Mutating an antibody Fv against a gp18 domain protein

The target was the cyanophage baseplate Pam3 plug gp18 domain-containing protein from Acetobacteraceae.

Target sequence (residues written without a prefix): MSLYTIPLSATAPQTVTATLSGQSCTIDLDWRPQYGLFMSVTLNGNTLCSGRLCLNDTPIIRRVGTALPGDLYFHDTQGNADPELSGLGTRWELIFNTEIS

Starting Fv (heavy chain H: and light chain L:, each numbered sequentially): VH: EVQLQESGPSLVKPSQTLSLTCSVTGDSITREFWSWIRKFPGNKLEYMGYISYKGSTSYHPSLKSRISITRDTSKNQHYLQLSSVTTEDTATYYCANDPLDYWGEGTLVTVSA VL: DIVLTQSPATLSVTPGDSVSLSCRASQSVGYNLHWYQQKSHESPRLLIKYINIRESGIPSRFSGSGSGTDFTLSINSVETEDFGMYFCQQNGGNLATFGGGTKLEIK

The predicted pose of the binder on its target:
């Protein structure tokens, strides 16, 4: 299985913990009116990214050589729109894909 | 590593247009909001405006009639134009991403006769 | 536009002192309040984002707190490298704005 869906609530701020590649991963989601959704990712207490704009089907971390084999992105299940707060976890799914880097 | 570098003239005469370039390396400008900020003598910061990942803009109300922020995605650059400058536009100009965690080194622009 | 008022304008301290810097917003900014440090001849450096989240590489002596319209940056045991300007910044409204700054200087 190379794709994992990370459950989310339709709210911000939001912190989600998940075990990815056997490691503790903390995902912080923050909503900025008129700008959109932003993500920070910490792996075992080490920051992988901070304040990254979340766009549809766009890898979020975009770093080479991290201990996380893969990347995160949002997918619009109903079109090609970028994430909106009211649809997090339903219309827009947060996906971890182990085959992108 | 995202890096930003401002370039342009350091001296501009009153009534002319100030034009600056921000060159971005390490990421595509189509993935973030990109901002211009200036620091006046006396250590006051002003957020001038942004250009979004889709190319839409928003400007500080006091600058709205004189400011233009544009981009060239093929060069991965964005640009500031400020028309009809006065000596009160003398400042250090910075480009940055949003949420303002990557900043250029800044360039001092002096407006003087 | 949202006005951020920082106080005090200047804070003179001895290394080892603990200090608090205030930022008050003219209307609620939610959690969209951030803190920057700027030393002479340097670009601003992000310290704290979203009220209380320390940016990577920022020492643990820096912390943020507050909510709504009243926010605080705390520096526990000031070090000589900490002297300089501190700005709060909001991006919860239509356009970002900065506070007027607090100068942290050696006594």
């Amino acid at each position: 299985m190379s794709l994992y869906t990370i459950p989310l609530s339709a709210t911000a701020p939001q912190t989600v913990t998940a075990t990815l590649s056997g490691q503790s991963c903390t995902i912080d989601l923050d909503w900025r009116p008129q700008y959109g959704l932003f993500m920070s990712v910490t792996l075992n207490g080490n920051t992988l990214c901070s304040g990254r704009l979340c766009l549809n089907d766009t890898p979020i971390i975009r770093r080479v050589g991290t201990a996380l084999p893969g990347d995160l992105y949002f997918h619009d299940t109903q079109g090609n729109a970028d994430p909106e707060l009211s649809g997090l976890g339903t219309r827009w799914e947060l996906i971890f894909n182990t085959e992108i880097s | 590593e995202v890096q930003l570098q401002e370039s342009g003239p350091s001296l501009v005469k009153p009534s002319q247009t100030l034009s600056l370039t921000c060159s971005v390396t390490g990421d595509s400008i189509t993935r973030e909001f990109w901002s211009w900020i200036r620091k006046f003598p006396g250590n006051k910061l002003e957020y001038m405006g942004y250009i979004s990942y889709k190319g839409s803009t928003s400007y500080h109300p006091s600058l709205k009639s004189r400011i233009s922020i544009t981009r060239d995605t093929s060069k991965n650059q964005h640009y500031l134009q400020l028309s009809s400058v006065t000596t009160e536009d003398t400042a250090t100009y910075y480009c940055a991403n949003d949420p303002l965690d990557y900043w250029g080194e800044g360039t001092l622009v002096t407006v003087s006769a | 536009d949202i006005v951020l008022t920082q106080s005090p304008a200047t804070l003179s301290v001895t290394p080892g002192d603990s200090v608090s810097l205030s930022c008050r917003a003219s209307q609620s900014v939610g959690y969209n309040l951030h803190w920057y440090q700027q030393k002479s001849h340097e670009s601003p450096r992000l310290l704290i984002k979203y009220i209380n989240i320390r940016e990577s590489g920022i020492p643990s002596r820096f912390s943020g707190s507050g909510s709504g319209t009243d926010f605080t940056l705390s520096i526990n045991s000031v070090e000589t490298e900490d002297f300089g300007m501190y700005f709060c910044q909001q991006n919860g409204g239509n356009l970002a704005t900065f506070g007027g700054g607090t100068k942290l200087e050696i006594k």

All structures and binding outcomes described here were predicted by computation rather than measured.

In the first round, introducing H:D98E in CDR-H3 and L:N91D in CDR-L3 improved predicted binding. H:D98 had formed a salt bridge with R32, whereas the longer glutamate lay against Y35 and F38. L:D91 took over the pairing with R32, and H:Y47 gained a hydrogen bond to Y35. Keeping the arginine paired while engaging the aromatic rings probably helped, and the double mutant became the current lead.

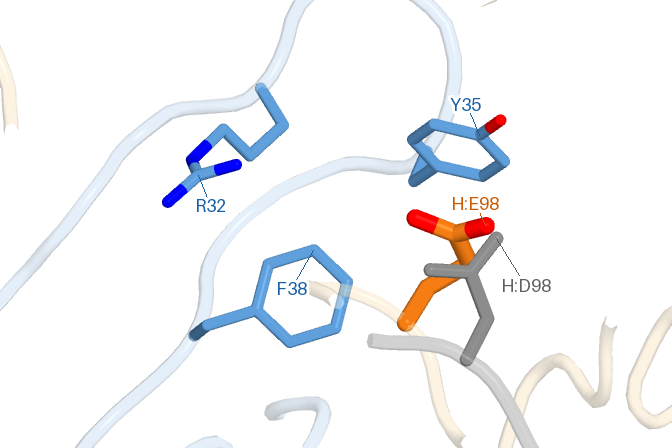
H:D98E beside R32, Y35 and F38, with the old side chain gray, the new one orange and target residues blue. The close-ups each come from a single predicted structure, whose polar contacts are dashed; only those that persist from model to model count as bonds in the text.

With H:D27I in CDR-H1 and L:E55D in CDR-L2, the binder ranked far below the current lead in predicted binding. No reliable pose emerged. H:D27 had formed salt bridges with R52 and R62, which isoleucine cannot do, while L:E55 had only grazed S50. The lost charge was the likelier cause, although the mutations were not separated.

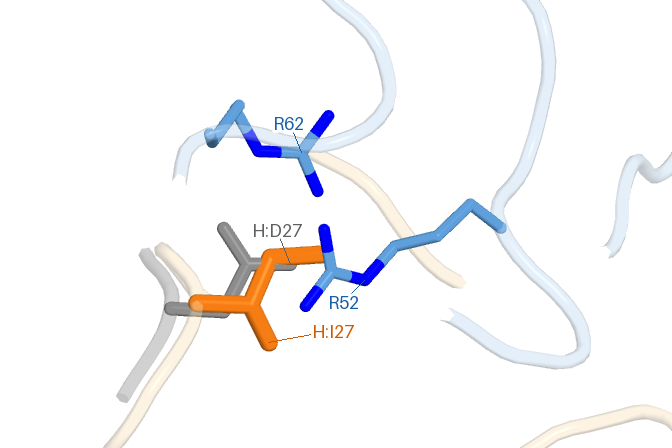
H:D27I near R52 and R62, with the variant overlaid on the earlier pose.

The H:P99L variant, altered in CDR-H3, was predicted to bind worse and was dropped. Leucine touched R32, F38 and G51, just as proline had. Some contacts appeared elsewhere, but H:E32 lost its packing on R52 and L53 and its hydrogen bond to the L53 backbone. Proline's compact, rigid ring may have helped seat the surrounding loops.

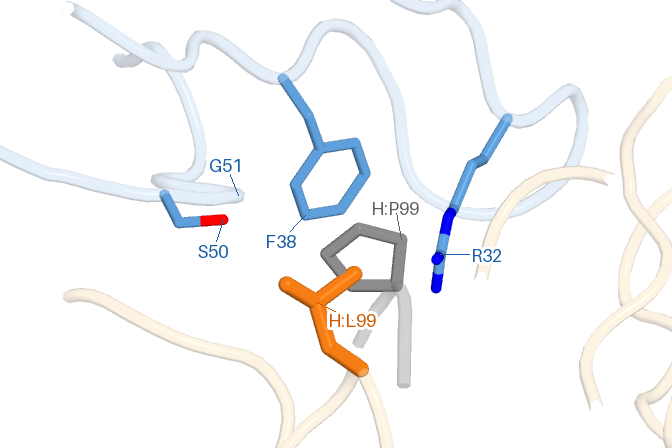
H:P99L with R32, F38, S50 and G51.

When H:Y50S in CDR-H2 and L:N94I in CDR-L3 were introduced, predicted binding fell sharply. The model could not place this variant with confidence. H:Y50 had rested against Q34 and Y35 and hydrogen-bonded to Q34, and the backbone of L:N94 had also bonded to Q34. Serine was probably too small to replace the ring, though the isoleucine may have shared the blame.

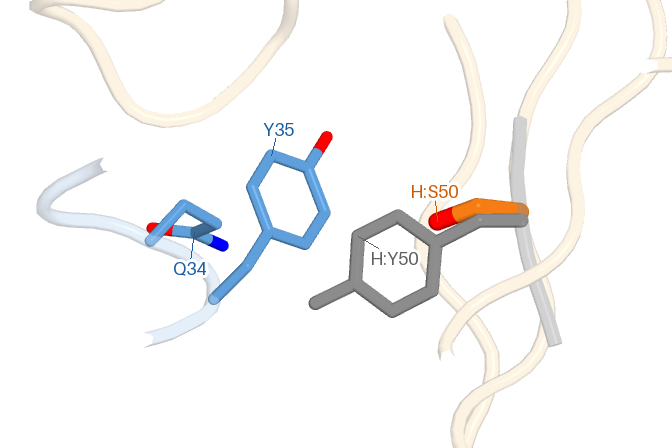
H:Y50S near Q34 and Y35, with the variant superimposed on the earlier pose.

With H:G26N in CDR-H1 and H:Y53L in CDR-H2, the binder was expected to bind far more weakly than the current lead. Its position on the target was uncertain. H:Y53 had laid its ring against L53 and L55 and hydrogen-bonded to D82, a bond leucine cannot make. H:G26 had scarcely reached R52, but replacing a glycine can strain a loop, so either mutation could have mattered.

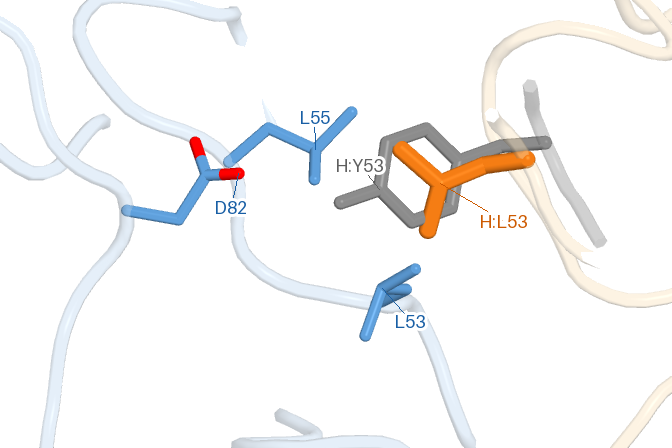
H:Y53L with L53, L55 and D82.

The L:N32Y variant, altered in CDR-L1, was predicted to bind better and became the current lead. Asparagine had only brushed W31 and P33. Tyrosine packed against P33 and hydrogen-bonded to the W31 backbone, while H:E98 gained a salt bridge with R32 and a few other packing contacts shifted. Aromatic rings stack well on proline, and the larger residue probably filled underused space.

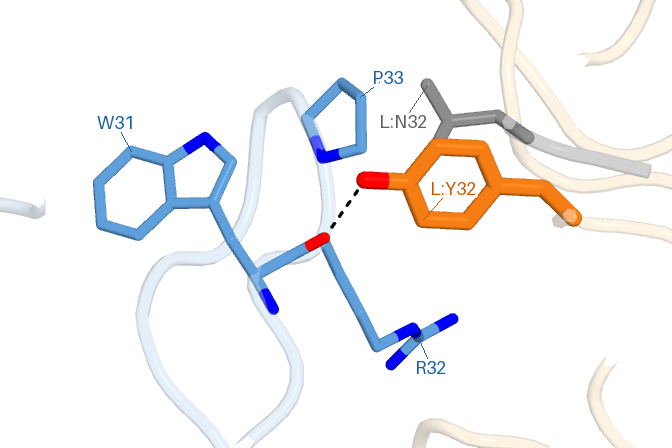
L:N32Y with W31, R32 and P33.

Introducing H:D101N in CDR-H3 improved predicted binding, and the mutation was carried forward. The aspartate had made little contact with S50 and G51, whereas asparagine hydrogen-bonded to both the side chain and the backbone of S50. The two residues are nearly the same size, but an amide can donate hydrogen bonds and costs less to remove from water, which probably suited this uncharged patch.

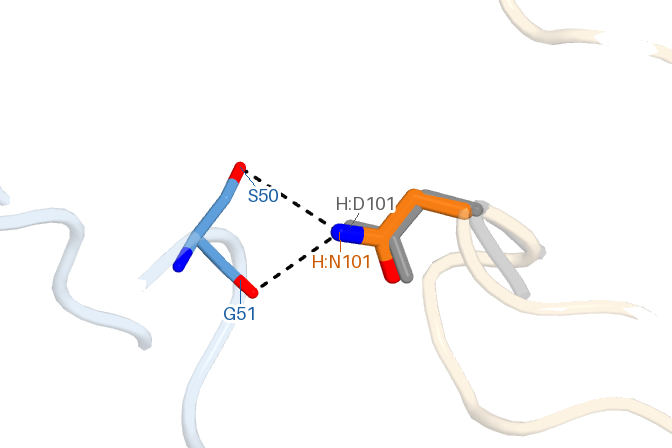
H:D101N with S50 and G51.

With H:Y50L and the CDR-L3 mutation L:L95I, the binder fell far below the current lead in predicted binding. H:L50 still touched Y35, L:I95 lost its predecessor's faint contact with Q34 and Y35, and H:E32 stopped packing on R52 and L53. These modest changes did not fully explain so large a drop. Like the earlier serine variant, this one suggested a need for the ring at H:50, but neither tested it alone.

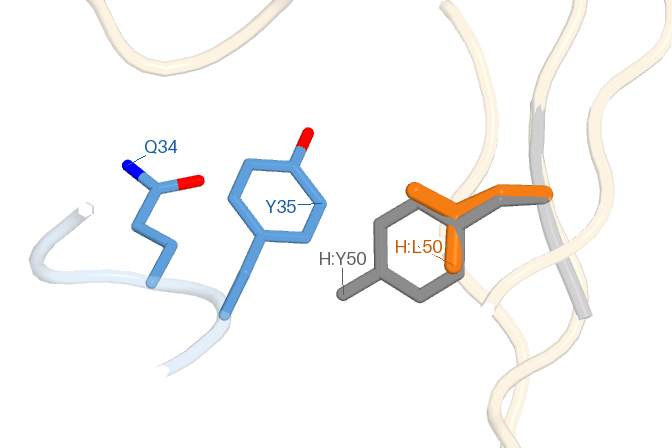
H:Y50L with Q34 and Y35.

The variant combining H:R31Y in CDR-H1 with L:Y50H in CDR-L2 was predicted to bind better and became the current lead. H:R31 had placed a positive charge close to R62, and tyrosine removed that repulsion while packing on both R62 and T58. L:H50 kept the old tyrosine's packing on D30, added a hydrogen bond to it and also touched R32. H:E98 gained a hydrogen bond to Y35. Both mutations made chemical sense, and their shares of the gain were unknown.

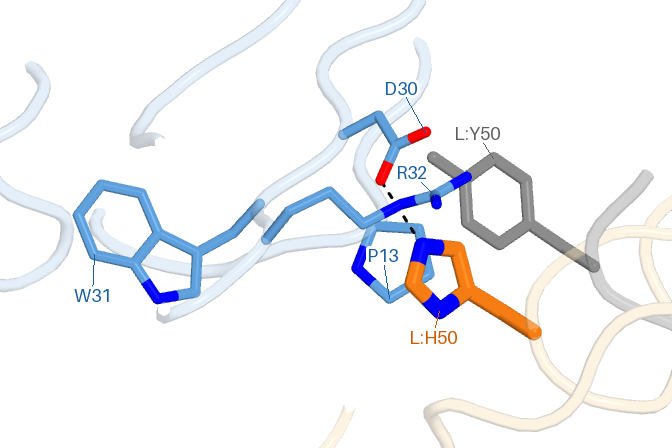
L:Y50H with P13, D30, W31 and R32.

When H:P99L was introduced together with L:N94Q, predicted binding was impaired. Leucine retained proline's three partners, and L:Q94 made a backbone hydrogen bond to Q34, which asparagine had barely reached. However, hydrogen bonds were lost from H:E98 to Y35, from H:N101 to the S50 backbone and from L:E55 to S50. Two of these flanked H:99, hinting at a disturbed CDR-H3, and the pair was discarded.

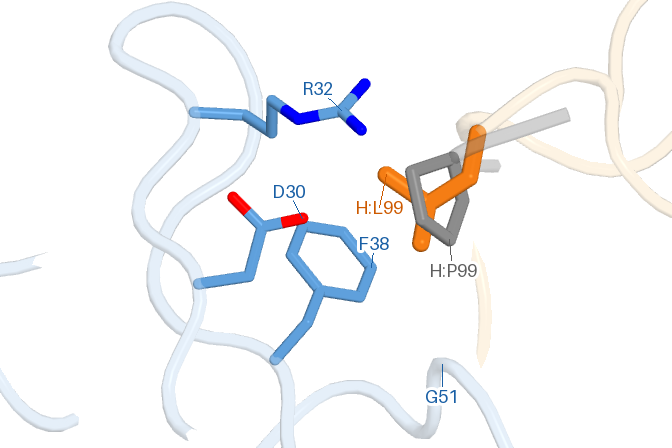
H:P99L with D30, R32, F38 and G51.

With H:F33L in CDR-H1 and H:N97S in CDR-H3, the binder ranked below the current lead in predicted binding. Leucine still touched Y35 and L53, though perhaps less snugly than the flat phenyl ring. Serine lost the asparagine's marginal contact with G51, and H:N101 lost its bond to the S50 side chain. Either reduction in size might have loosened the fit.

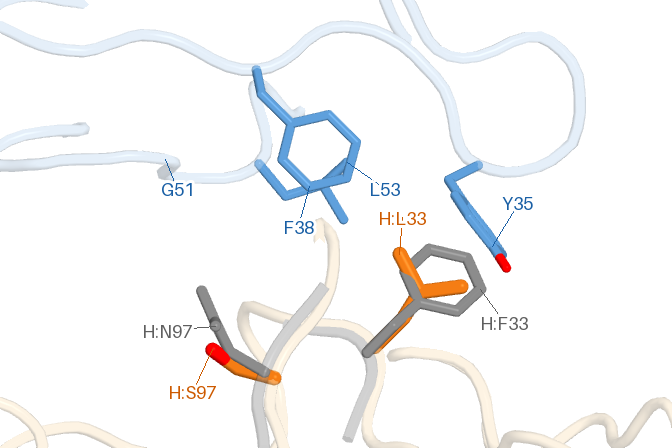
H:F33L and H:N97S with Y35, F38, G51 and L53.

The H:E98D variant, which restored the starting residue, was predicted to bind worse and was dropped. Aspartate formed a salt bridge with R32 and still touched Y35, but gave up the hydrogen bond to Y35 and the packing on F38. Since the charge was unchanged, glutamate's advantage probably lay in its reach. With L:D91 already paired to R32, another bridge apparently could not compensate.

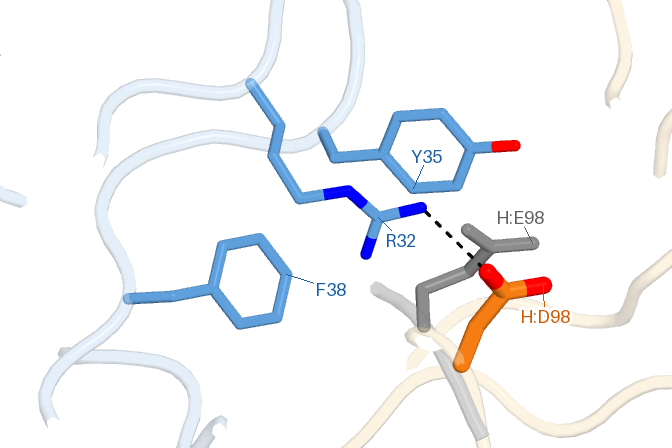
H:E98D with R32, Y35 and F38.

Introducing H:Y31L and H:E32K, both in CDR-H1, weakened predicted binding. Leucine kept contact with R62 but lost T58. H:E32 had packed on R52 and L53, hydrogen-bonded to the L53 backbone and formed a salt bridge with R62. Lysine did none of this and brought a positive charge near R52. The charge reversal was the more plausible cause, though it was not isolated, and neither mutation was kept.

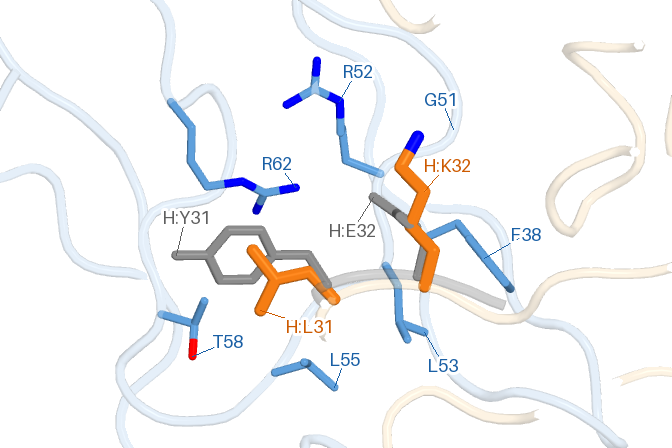
H:Y31L and H:E32K with F38, G51, R52, L53, L55, T58 and R62.

With H:P99V and L:N94T, the binder was expected to bind less well than the current lead. Valine touched R32, F38 and G51, and threonine stayed as marginal to Q34 as asparagine had been. The losses lay elsewhere: H:E98 no longer bonded to Y35, H:Y102 left S50 and H:E32 stopped packing on R52. Valine is close to proline in size, so leucine's bulk was probably not the whole problem at H:99.

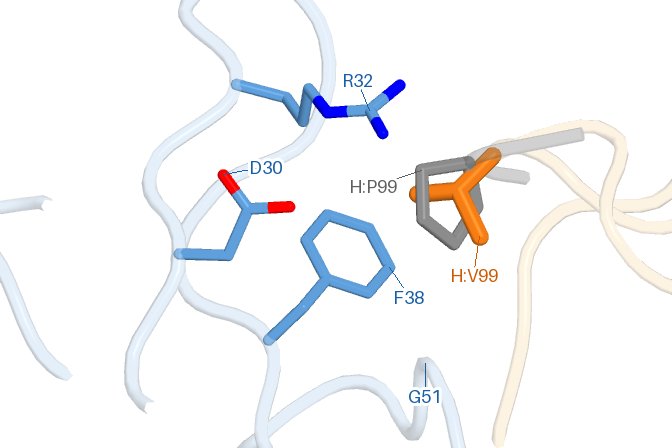
H:P99V with D30, R32, F38 and G51.

The H:P99L variant, this time made alone on the current lead, was predicted to bind worse and was dropped. Its direct partners were unchanged, but the hydrogen bonds from H:E98 to Y35 and from H:N101 to the S50 backbone disappeared, as did the packing of H:E32 on R52. This supported the inference that proline held the loop in a shape that served other residues.

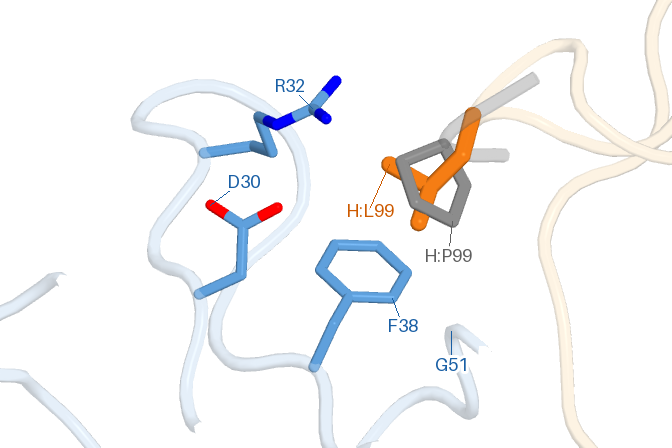
H:P99L alongside D30, R32, F38 and G51.

The best design was therefore the lead from the ninth round, carrying H:R31Y, H:D98E, H:D101N, L:N32Y, L:Y50H and L:N91D. It was predicted to bind far better than the starting Fv, with a confidently modelled interface.

Final Fv: VH: EVQLQESGPSLVKPSQTLSLTCSVTGDSITYEFWSWIRKFPGNKLEYMGYISYKGSTSYHPSLKSRISITRDTSKNQHYLQLSSVTTEDTATYYCANEPLNYWGEGTLVTVSA VL: DIVLTQSPATLSVTPGDSVSLSCRASQSVGYYLHWYQQKSHESPRLLIKHINIRESGIPSRFSGSGSGTDFTLSINSVETEDFGMYFCQQDGGNLATFGGGTKLEIK

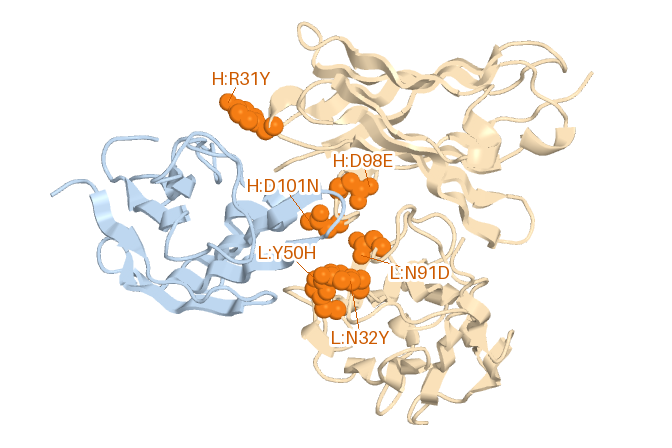
The final complex, with the target pale blue, the binder pale orange and side chains that differ from the start as orange spheres.

Overall, the predictions favored a binder that met the target's arginines with acids: H:D27 and H:E32 for R52 and R62, and L:D91 for R32. They also favored rings along the interface, with H:F33 and H:Y50 on Y35, H:Y53 on L53 and L55, H:Y31 on T58 and R62, L:Y32 on W31 and P33, and L:H50 hydrogen-bonding to D30. Most of these preferences rested on paired mutations and were correspondingly tentative.

The clearest evidence came from single mutations, which supported tyrosine at L:32 and three choices in CDR-H3: a glutamate at H:98 long enough to reach Y35 and F38, proline at H:99, and a neutral amide at H:101 to bond with S50. The predictions argued against positive charge facing R52 and R62, against trading interface rings for smaller side chains, and against replacing H:P99, even with a residue that touched the same target residues.